# Mutations in a nanobody designed against a GIY-YIG domain-containing protein

The target is a bacterial GIY-YIG domain-containing protein.

Target sequence: MNIKNREKEIEEIVNGVFKIIDKDNIDEIKYDVISRGCPHEPKGLPKNKMGIYMFIYGDRFLKIGRVGNKSNARFVSQHYNPNSSKSNLAKSILKDEDMKDFNLDEKSVGKWIKDECFRIDILVDDSLGIRALSVIESILQYKYKPIYEGFKSQR

Starting nanobody, numbered sequentially rather than by an antibody scheme: QVKLQQSGGGLVQPGGSLRLSCAASESVIGYALVGWYRQAPGNQRELVATIRPFGRLEYADSVKGRFTISRDNAKNTVYLQMNNLEPGDTAVYYCNLKVLSEGGKVYDYWGQGTQVTVSS

Computed backbone of the complex, before any changes:
């Protein structure tokens, strides 16, 4: 896995969307692509920021999603606890028959995600707007085809 | 389909060393879950060492400090360096790759096995 190549691809996508958006002061809107690593610890959503999160195992994206500035729990915790929401990464992994050889359960899956998955976040100023963030997320889903959400999934 | 070809092994005296090799037919070693297992007669196959997809290493307690797992992505080959061998290490050793496909299926590949015998 070449993470630096993936970071550059993601930056090109964000910059490409910025070129398409007809918005005053678009050049003042800041973003960061942050590799949290593997193992990783999630970090809270900074004030006045929106986010996109990406989880990777091996060469495959597992999940890509977005949050607005008021959705910190989804950004930092819900994907590691299968009982935290109706749809999260931990629950998707536990329901996936193709992941049964990993012998994961409700007690172990959260730590497994932190220890074994690579996490990349995109942090963007709120001023970009949720509609533009949704475009970025959709392009990432199309390009990387995450197993549990996106182009090939009907979940 | 990935094929795994093992080499190395043989007979060695206690305290000796061997290196096992496992060559993959496709370029998958760099992102697979890589493992070495062993099976002694009358026993179940047990995990010896593993490399996680992002490089984290894990060893069975019985081999820590004596065995080293490694990979060479350019050669599509996994290695198990076994030092200070003991009679209890006598077994057939198997390499294993688990590959997560685009559709989310996990493909499980096994090598043919390599005999390691440690006797005085």
């Amino acid at each position: 896995m070449n993470i630096k190549n993936r970071e550059k691809e993601i930056e090109e996508i964000v910059n490409g969307v910025f070129k398409i958006i007809d918005k005053d002061n678009i050049d003042e809107i800041k973003y960061d692509v942050i590799s949290r690593g593997c193992p990783h610890e999630p970090k809270g959503l900074p004030k006045n920021k929106m986010g996109i999160y990406m989880f990777i195992y091996g060469d495959r994206f597992l999940k890509i999603g977005r949050v607005g500035n008021k959705s910190n729990a989804r950004f930092v915790s819900q994907h590691y606890n299968p009982n935290s929401s109706k749809s999260n990464l931990a629950k998707s992994i536990l329901k996936d028959e193709d992941m049964k050889d990993f012998n994961l359960d409700e007690k172990s899956v959260g730590k497994w995600i932190k220890d074994e998955c690579f996490r990349i976040d995109i942090l963007v100023d709120d001023s970009l707007g949720i509609r533009a963030l949704s475009v970025i997320e959709s392009i990432l889903q199309y390009k990387y085809k995450p197993i549990y959400e996106g182009f090939k999934s009907q979940r | 389909q990935v094929k795994l070809q093992q080499s190395g092994g043989g007979l060695v005296q206690p305290g000796g060393s061997l290196r096992l090799s496992c060559a993959a037919s496709e370029s998958v070693i760099g992102y697979a879950l890589v493992g070495w297992y062993r099976q002694a007669p009358g026993n179940q196959r047990e995990l010896v060492a593993t490399i996680r997809p992002f490089g984290r290493l894990e060893y069975a307690d019985s081999v820590k400090g004596r065995f080293t797992i490694s990979r060479d992505n350019a050669k599509n080959t996994v290695y198990l360096q076994m030092n200070n061998l003991e009679p209890g290490d006598t077994a057939v050793y198997y390499c294993n790759l688990k590959v997560l496909s685009e559709g989310g299926k996990v493909y499980d590949y096994w090598g043919q096995g390599t005999q390691v015998t440690v006797s005085s």

All structures and binding effects are computed, not measured, and may be mistaken.

Round 1. Binder serine 101, in CDR3, is mutated to phenylalanine. The serine only grazes target Arg60 and Ile147. With this mutation, predicted binding to the target gets much worse. No reliable pose emerges, but the position may lack room for a large ring. The starting design remains the parent, the best design so far and the basis for each mutation.

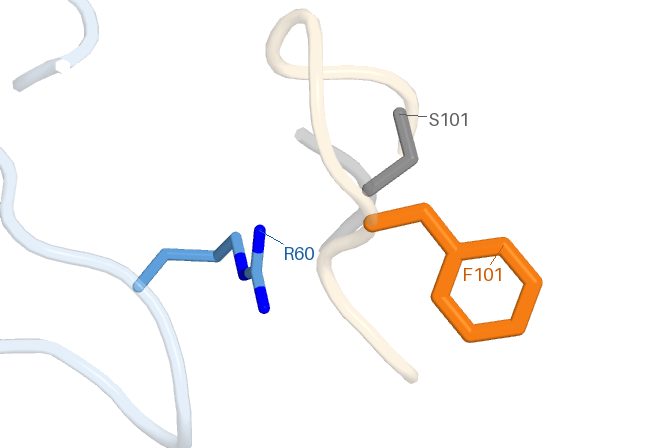
Serine 101 to phenylalanine near target Arg60, with the old side chain gray, the new one orange and the target blue. Throughout, dashed lines are the polar contacts of just the one model drawn; some don't hold up in repeat predictions, and the text doesn't count them.

Round 2. Binder tyrosine 31, in CDR1, is mutated to histidine. The tyrosine rests against target loop residues Gly58 and Asp59. In short, binding is predicted to be far weaker. The variant cannot be placed with confidence; a smaller, more polar ring may cover this loop less well.

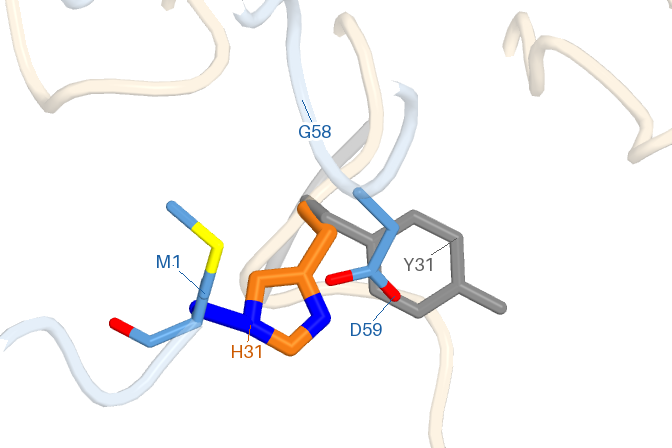
Tyrosine 31 to histidine, with target Met1, Gly58 and Asp59.

Round 3. Binder serine 101, in light contact with target Arg60 and Ile147, is mutated to aspartate. If tested, this variant should come out far behind the parent. Its pose is uncertain. Although aspartate could in principle pair with Arg60, a charged group may be too costly to strip of water here.

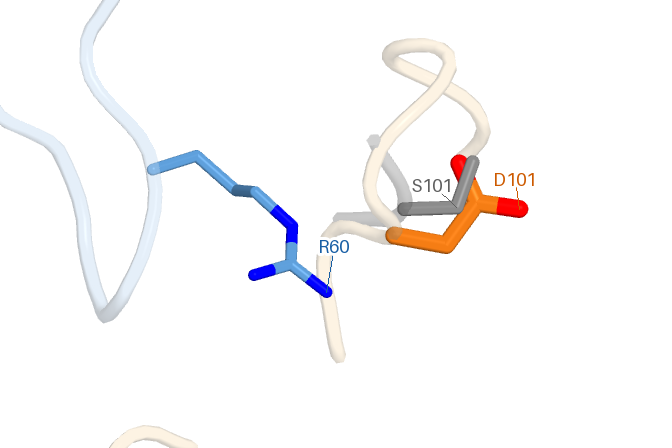
Serine 101 to aspartate, with target Arg60.

Round 4. Binder phenylalanine 54, in CDR2, is mutated to aspartate. The ring nestles against target Cys38, Ile56, Tyr57, Gly58 and Phe118. Predicted affinity after the mutation stands far below that of the parent. No dependable complex results, probably because a short, charged side chain is a poor match for this largely hydrophobic patch.

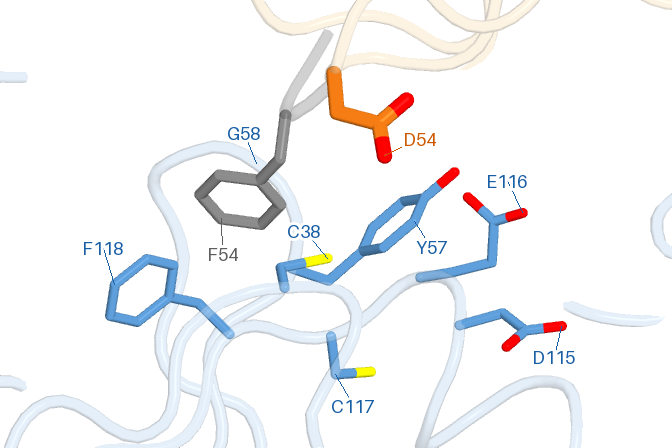
Phenylalanine 54 to aspartate, with target residues including Cys38, Tyr57, Gly58 and Phe118.

Round 5. Binder tyrosine 31, which lies on target Gly58 and Asp59, is mutated to leucine. Here, modelled binding gets much worse. The new contacts cannot be assigned, but the result suggests that hydrophobic bulk alone does not replace tyrosine's flat ring and hydroxyl.

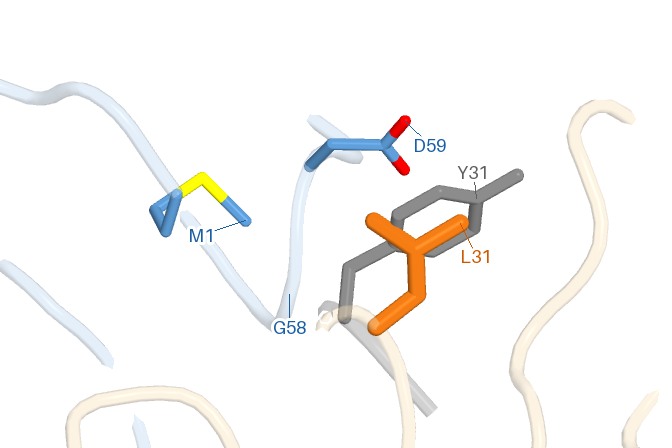
Tyrosine 31 to leucine, with target Met1, Gly58 and Asp59.

Round 6. Binder arginine 52, in CDR2, is mutated to valine. The arginine leans on target helix residue Glu116 and forms a salt bridge with it. The prediction, in brief, is much weaker binding. There is no trustworthy pose, though a branched, nonpolar side chain that cannot hydrogen-bond is plausibly a poor neighbour for the glutamate.

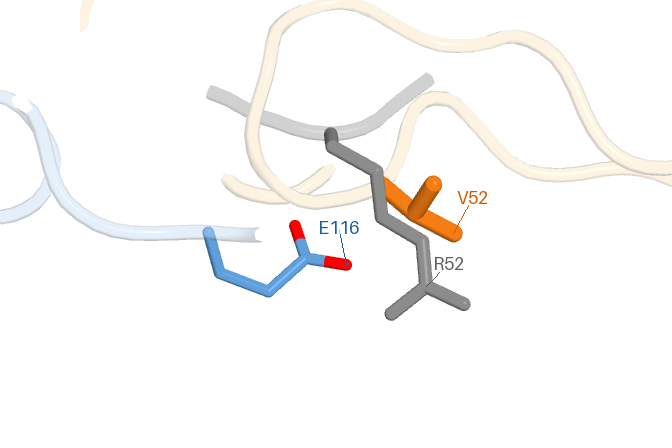
Arginine 52 to valine, laid onto the parent's pose, with target Glu116.

Round 7. Binder glycine 104, in CDR3, is mutated to leucine. The glycine brushes target Asp96, Asp98 and Ile147. In a test, the variant is expected to fall behind the parent. Leu104 packs against target Arg60, Leu62, Met99, Ile147 and Tyr148 and makes a backbone hydrogen bond to Asp98, while binder Leu100 gains one to target Arg60. However, binder Tyr31, Arg52 and Leu100 lose their packing against target Gly58, Glu116 and Ile147, respectively. Accommodating the leucine appears to shift the binder, costing more across the interface than it adds locally.

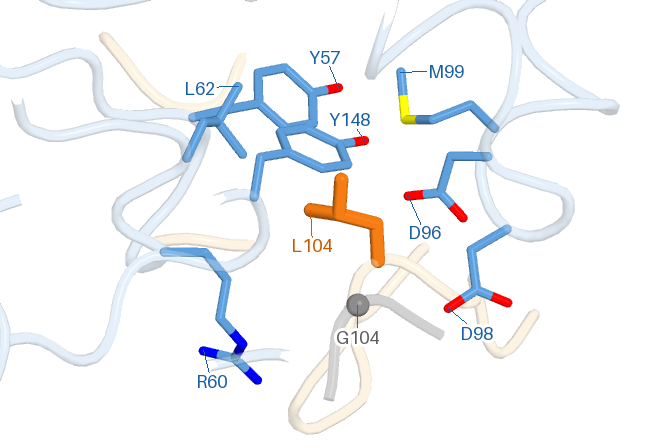
Glycine 104 to leucine, with target residues including Arg60, Leu62, Asp98, Met99 and Tyr148.

Round 8. Binder tyrosine 31, set against target Gly58 and Asp59, is mutated to tryptophan. Computed affinity stands far below the parent's. The variant finds no convincing placement. Aromatic character is apparently not enough, and the larger ring system may not fit beside the loop.

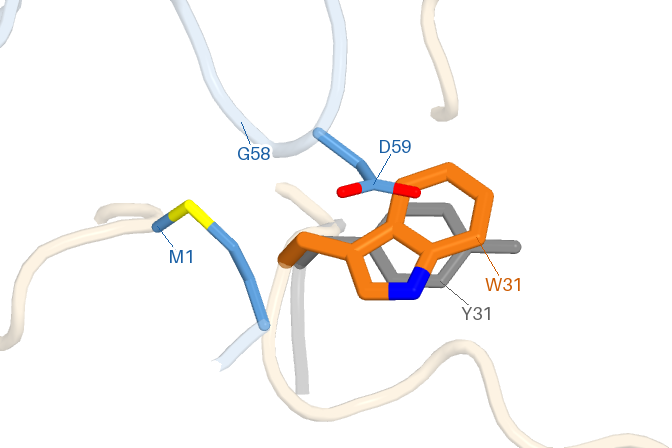
Tyrosine 31 to tryptophan, with target Met1, Gly58 and Asp59.

Round 9. Binder proline 53, in CDR2, is mutated to arginine. The proline sits against target Tyr57 and Gly58. With this mutation, predicted binding weakens sharply. The pose is unresolved; a long, flexible, charged residue may both crowd the site and relax the loop shape that proline imposes.

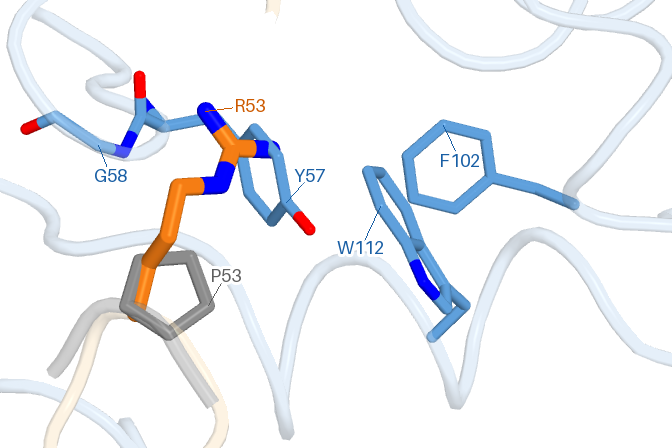
Proline 53 to arginine, laid onto the parent's pose, with target Tyr57, Gly58, Phe102 and Trp112.

Round 10. Binder serine 101, which grazes target Arg60 and Ile147, is mutated to alanine. In short, better binding is predicted. Ala101 makes only faint contact with Arg60, so the contacts do not explain the gain. Taken with phenylalanine and aspartate, the result suggests a preference for a small, nonpolar residue. This variant becomes the parent.

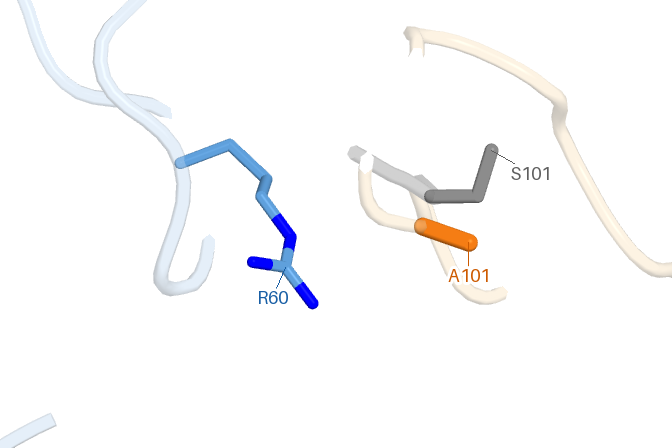
Serine 101 to alanine, with target Arg60.

Round 11. Binder tyrosine 31, still resting on target Gly58 and Asp59, is mutated to valine. If tested, this variant should trail the parent by a wide margin. It has no reliable pose, and valine is probably too short to cover the loop. Histidine, leucine and tryptophan fare similarly, which points to a need for tyrosine's particular shape and chemistry.

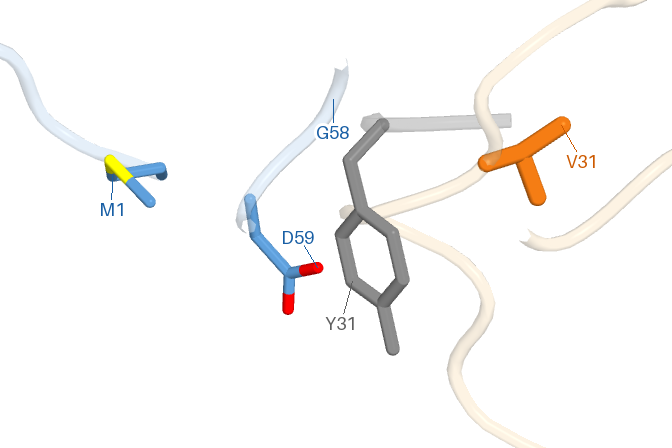
Tyrosine 31 to valine, laid onto the parent's pose, with target Met1, Gly58 and Asp59.

Round 12. Binder phenylalanine 54, in contact with target Cys38, Ile56, Tyr57 and Phe118, is mutated to histidine. Expected affinity lies far below that of the parent. The geometry of the complex is uncertain. Histidine keeps a ring but, like aspartate, is probably too polar for this patch.

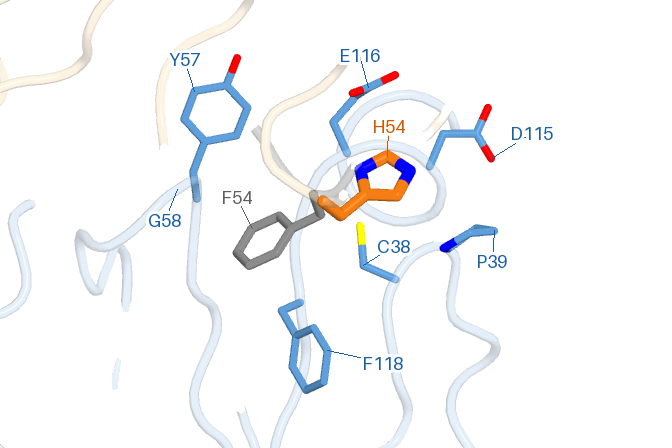
Phenylalanine 54 to histidine, with target residues including Cys38, Pro39, Tyr57 and Phe118.

Round 13. Binder glutamate 102, in CDR3, is mutated to glycine. The glutamate only just reaches target Arg60. In this case, modelled binding gets much worse. The variant cannot be placed reliably, and so faint a contact does not account for the drop. Glycine may make the loop too flexible.

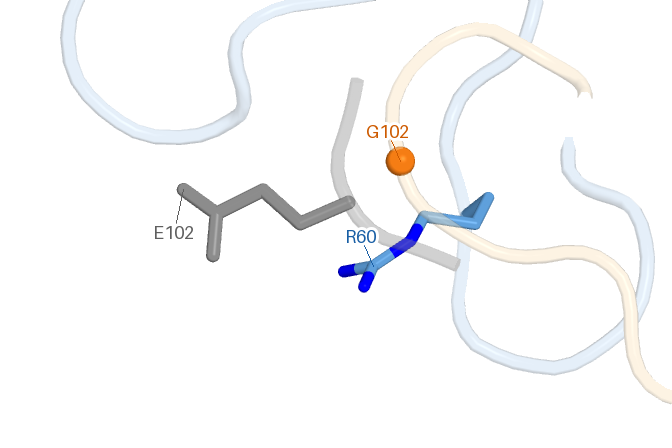
Glutamate 102 to glycine, with target Arg60.

Round 14. Binder arginine 52, packed against and salt-bridged to target Glu116, is mutated to serine. Put briefly, the prediction is stronger binding. Ser52 hydrogen-bonds to Glu116. Binder Arg56 now also rests on target Asp115, and binder Val106 gains a backbone hydrogen bond to target Asp98 and packing against Phe102. The salt bridge thus seems dispensable: serine, unlike valine, keeps a polar link to the glutamate, and its small size may let the binder settle closer. This variant, carrying Ser52 and Ala101, becomes the parent.

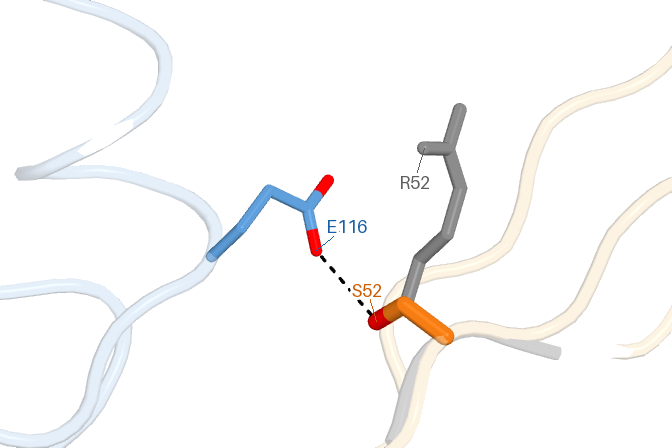
Arginine 52 to serine, with target Glu116.

Round 15. Binder valine 99, in CDR3, is mutated to tyrosine. The valine has no lasting contact with the target. If tested, this variant should come out ahead of the parent. Tyr99 hydrogen-bonds to target Asp59 and Arg60 and lies against Asp59. Its length and polar tip likely let it engage a charged surface that valine cannot reach. Tyr99 joins Ser52 and Ala101 in the new parent.

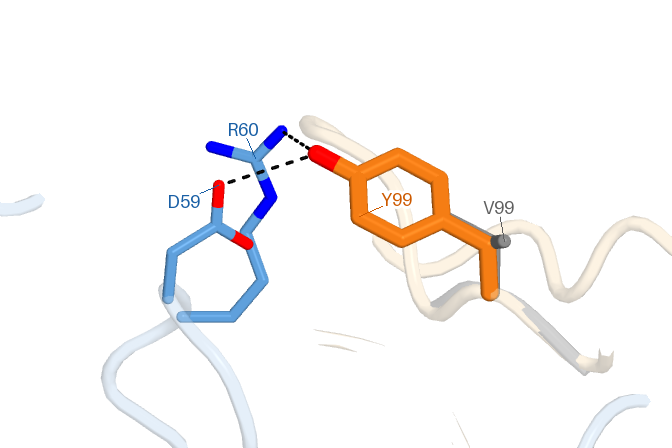
Valine 99 to tyrosine, with target Asp59 and Arg60.

Round 16. Binder glutamate 102, now lightly touching target Arg60 and Lys145, is mutated to alanine. Predicted affinity stands about level with that of the parent, which is retained. Ala102 still brushes Arg60. The charge appears to add little, supporting the idea that glycine's penalty comes from backbone flexibility, although the two mutations are made in different parents.

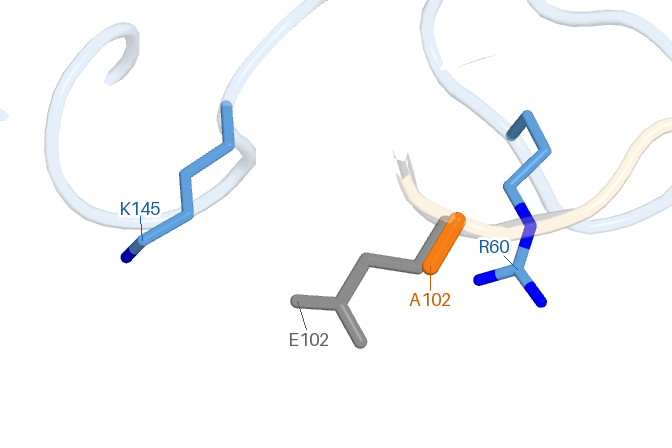
Glutamate 102 to alanine, with target Arg60 and Lys145.

Round 17. Binder proline 53, lying against target Tyr57 and Gly58, is mutated to valine. With this mutation, computed binding gets much worse. Val53 keeps those contacts, but binder Tyr31 loses its packing against target Gly58, binder Leu33 comes away from target Phe102, and binder Ser52 loses its hydrogen bond to target Glu116. Proline's rigidity probably helps position the surrounding residues, which would also fit the arginine result.

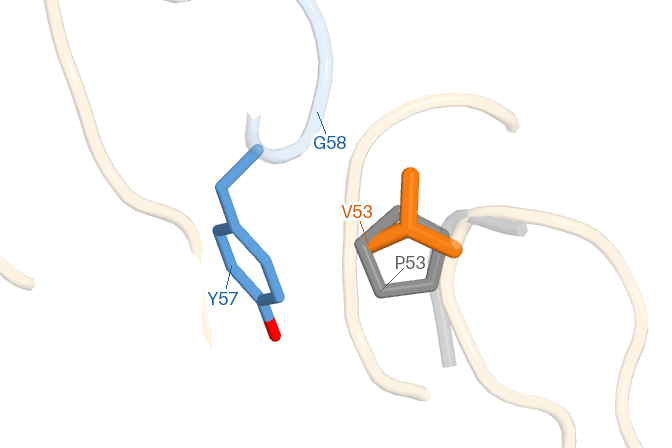
Proline 53 to valine, with target Tyr57 and Gly58.

The best design is that of round 15, combining arginine 52 to serine, valine 99 to tyrosine and serine 101 to alanine. It is predicted to bind far better than the starting nanobody, and its interface is modelled with confidence.

Final sequence: QVKLQQSGGGLVQPGGSLRLSCAASESVIGYALVGWYRQAPGNQRELVATISPFGRLEYADSVKGRFTISRDNAKNTVYLQMNNLEPGDTAVYYCNLKYLAEGGKVYDYWGQGTQVTVSS

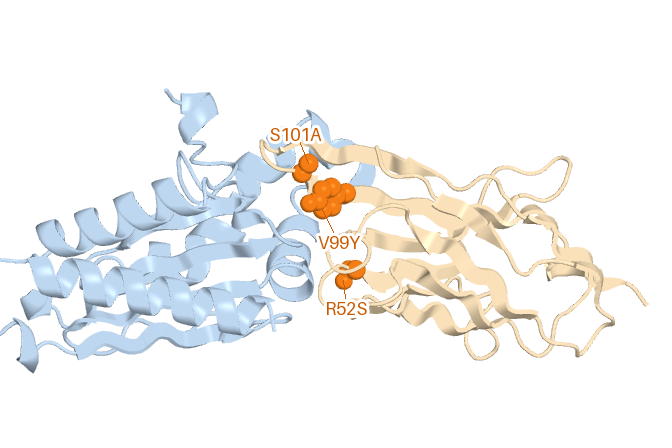
The whole final complex, with the target pale blue, the binder pale orange and the side chains that differ from the start as orange spheres.

The predictions favor a binder that closely covers the target stretch from Ile56 to Arg60. That means tyrosine at binder position 31, rigid proline at 53, hydrophobic phenylalanine at 54 and a hydrogen-bonding tyrosine at 99. They also favor a small polar residue at 52, facing target Glu116, and a small nonpolar one at 101, while 102 accepts glutamate or alanine.

Other modelled contacts are not probed by mutation. Binder Leu100 rests on target Tyr57, Arg60 and Ile147, and binder Leu33 and Val106 on target Phe102. Binder Arg56 and Lys105 form salt bridges with target Glu116 and Asp98, respectively.

On the binder, the predictions argue against replacing Tyr31 or Pro53, and against polar residues at 54, valine at 52, bulk or negative charge at 101 and glycine at 102. They also disfavor leucine at 104, where new local packing comes with the loss of established contacts elsewhere.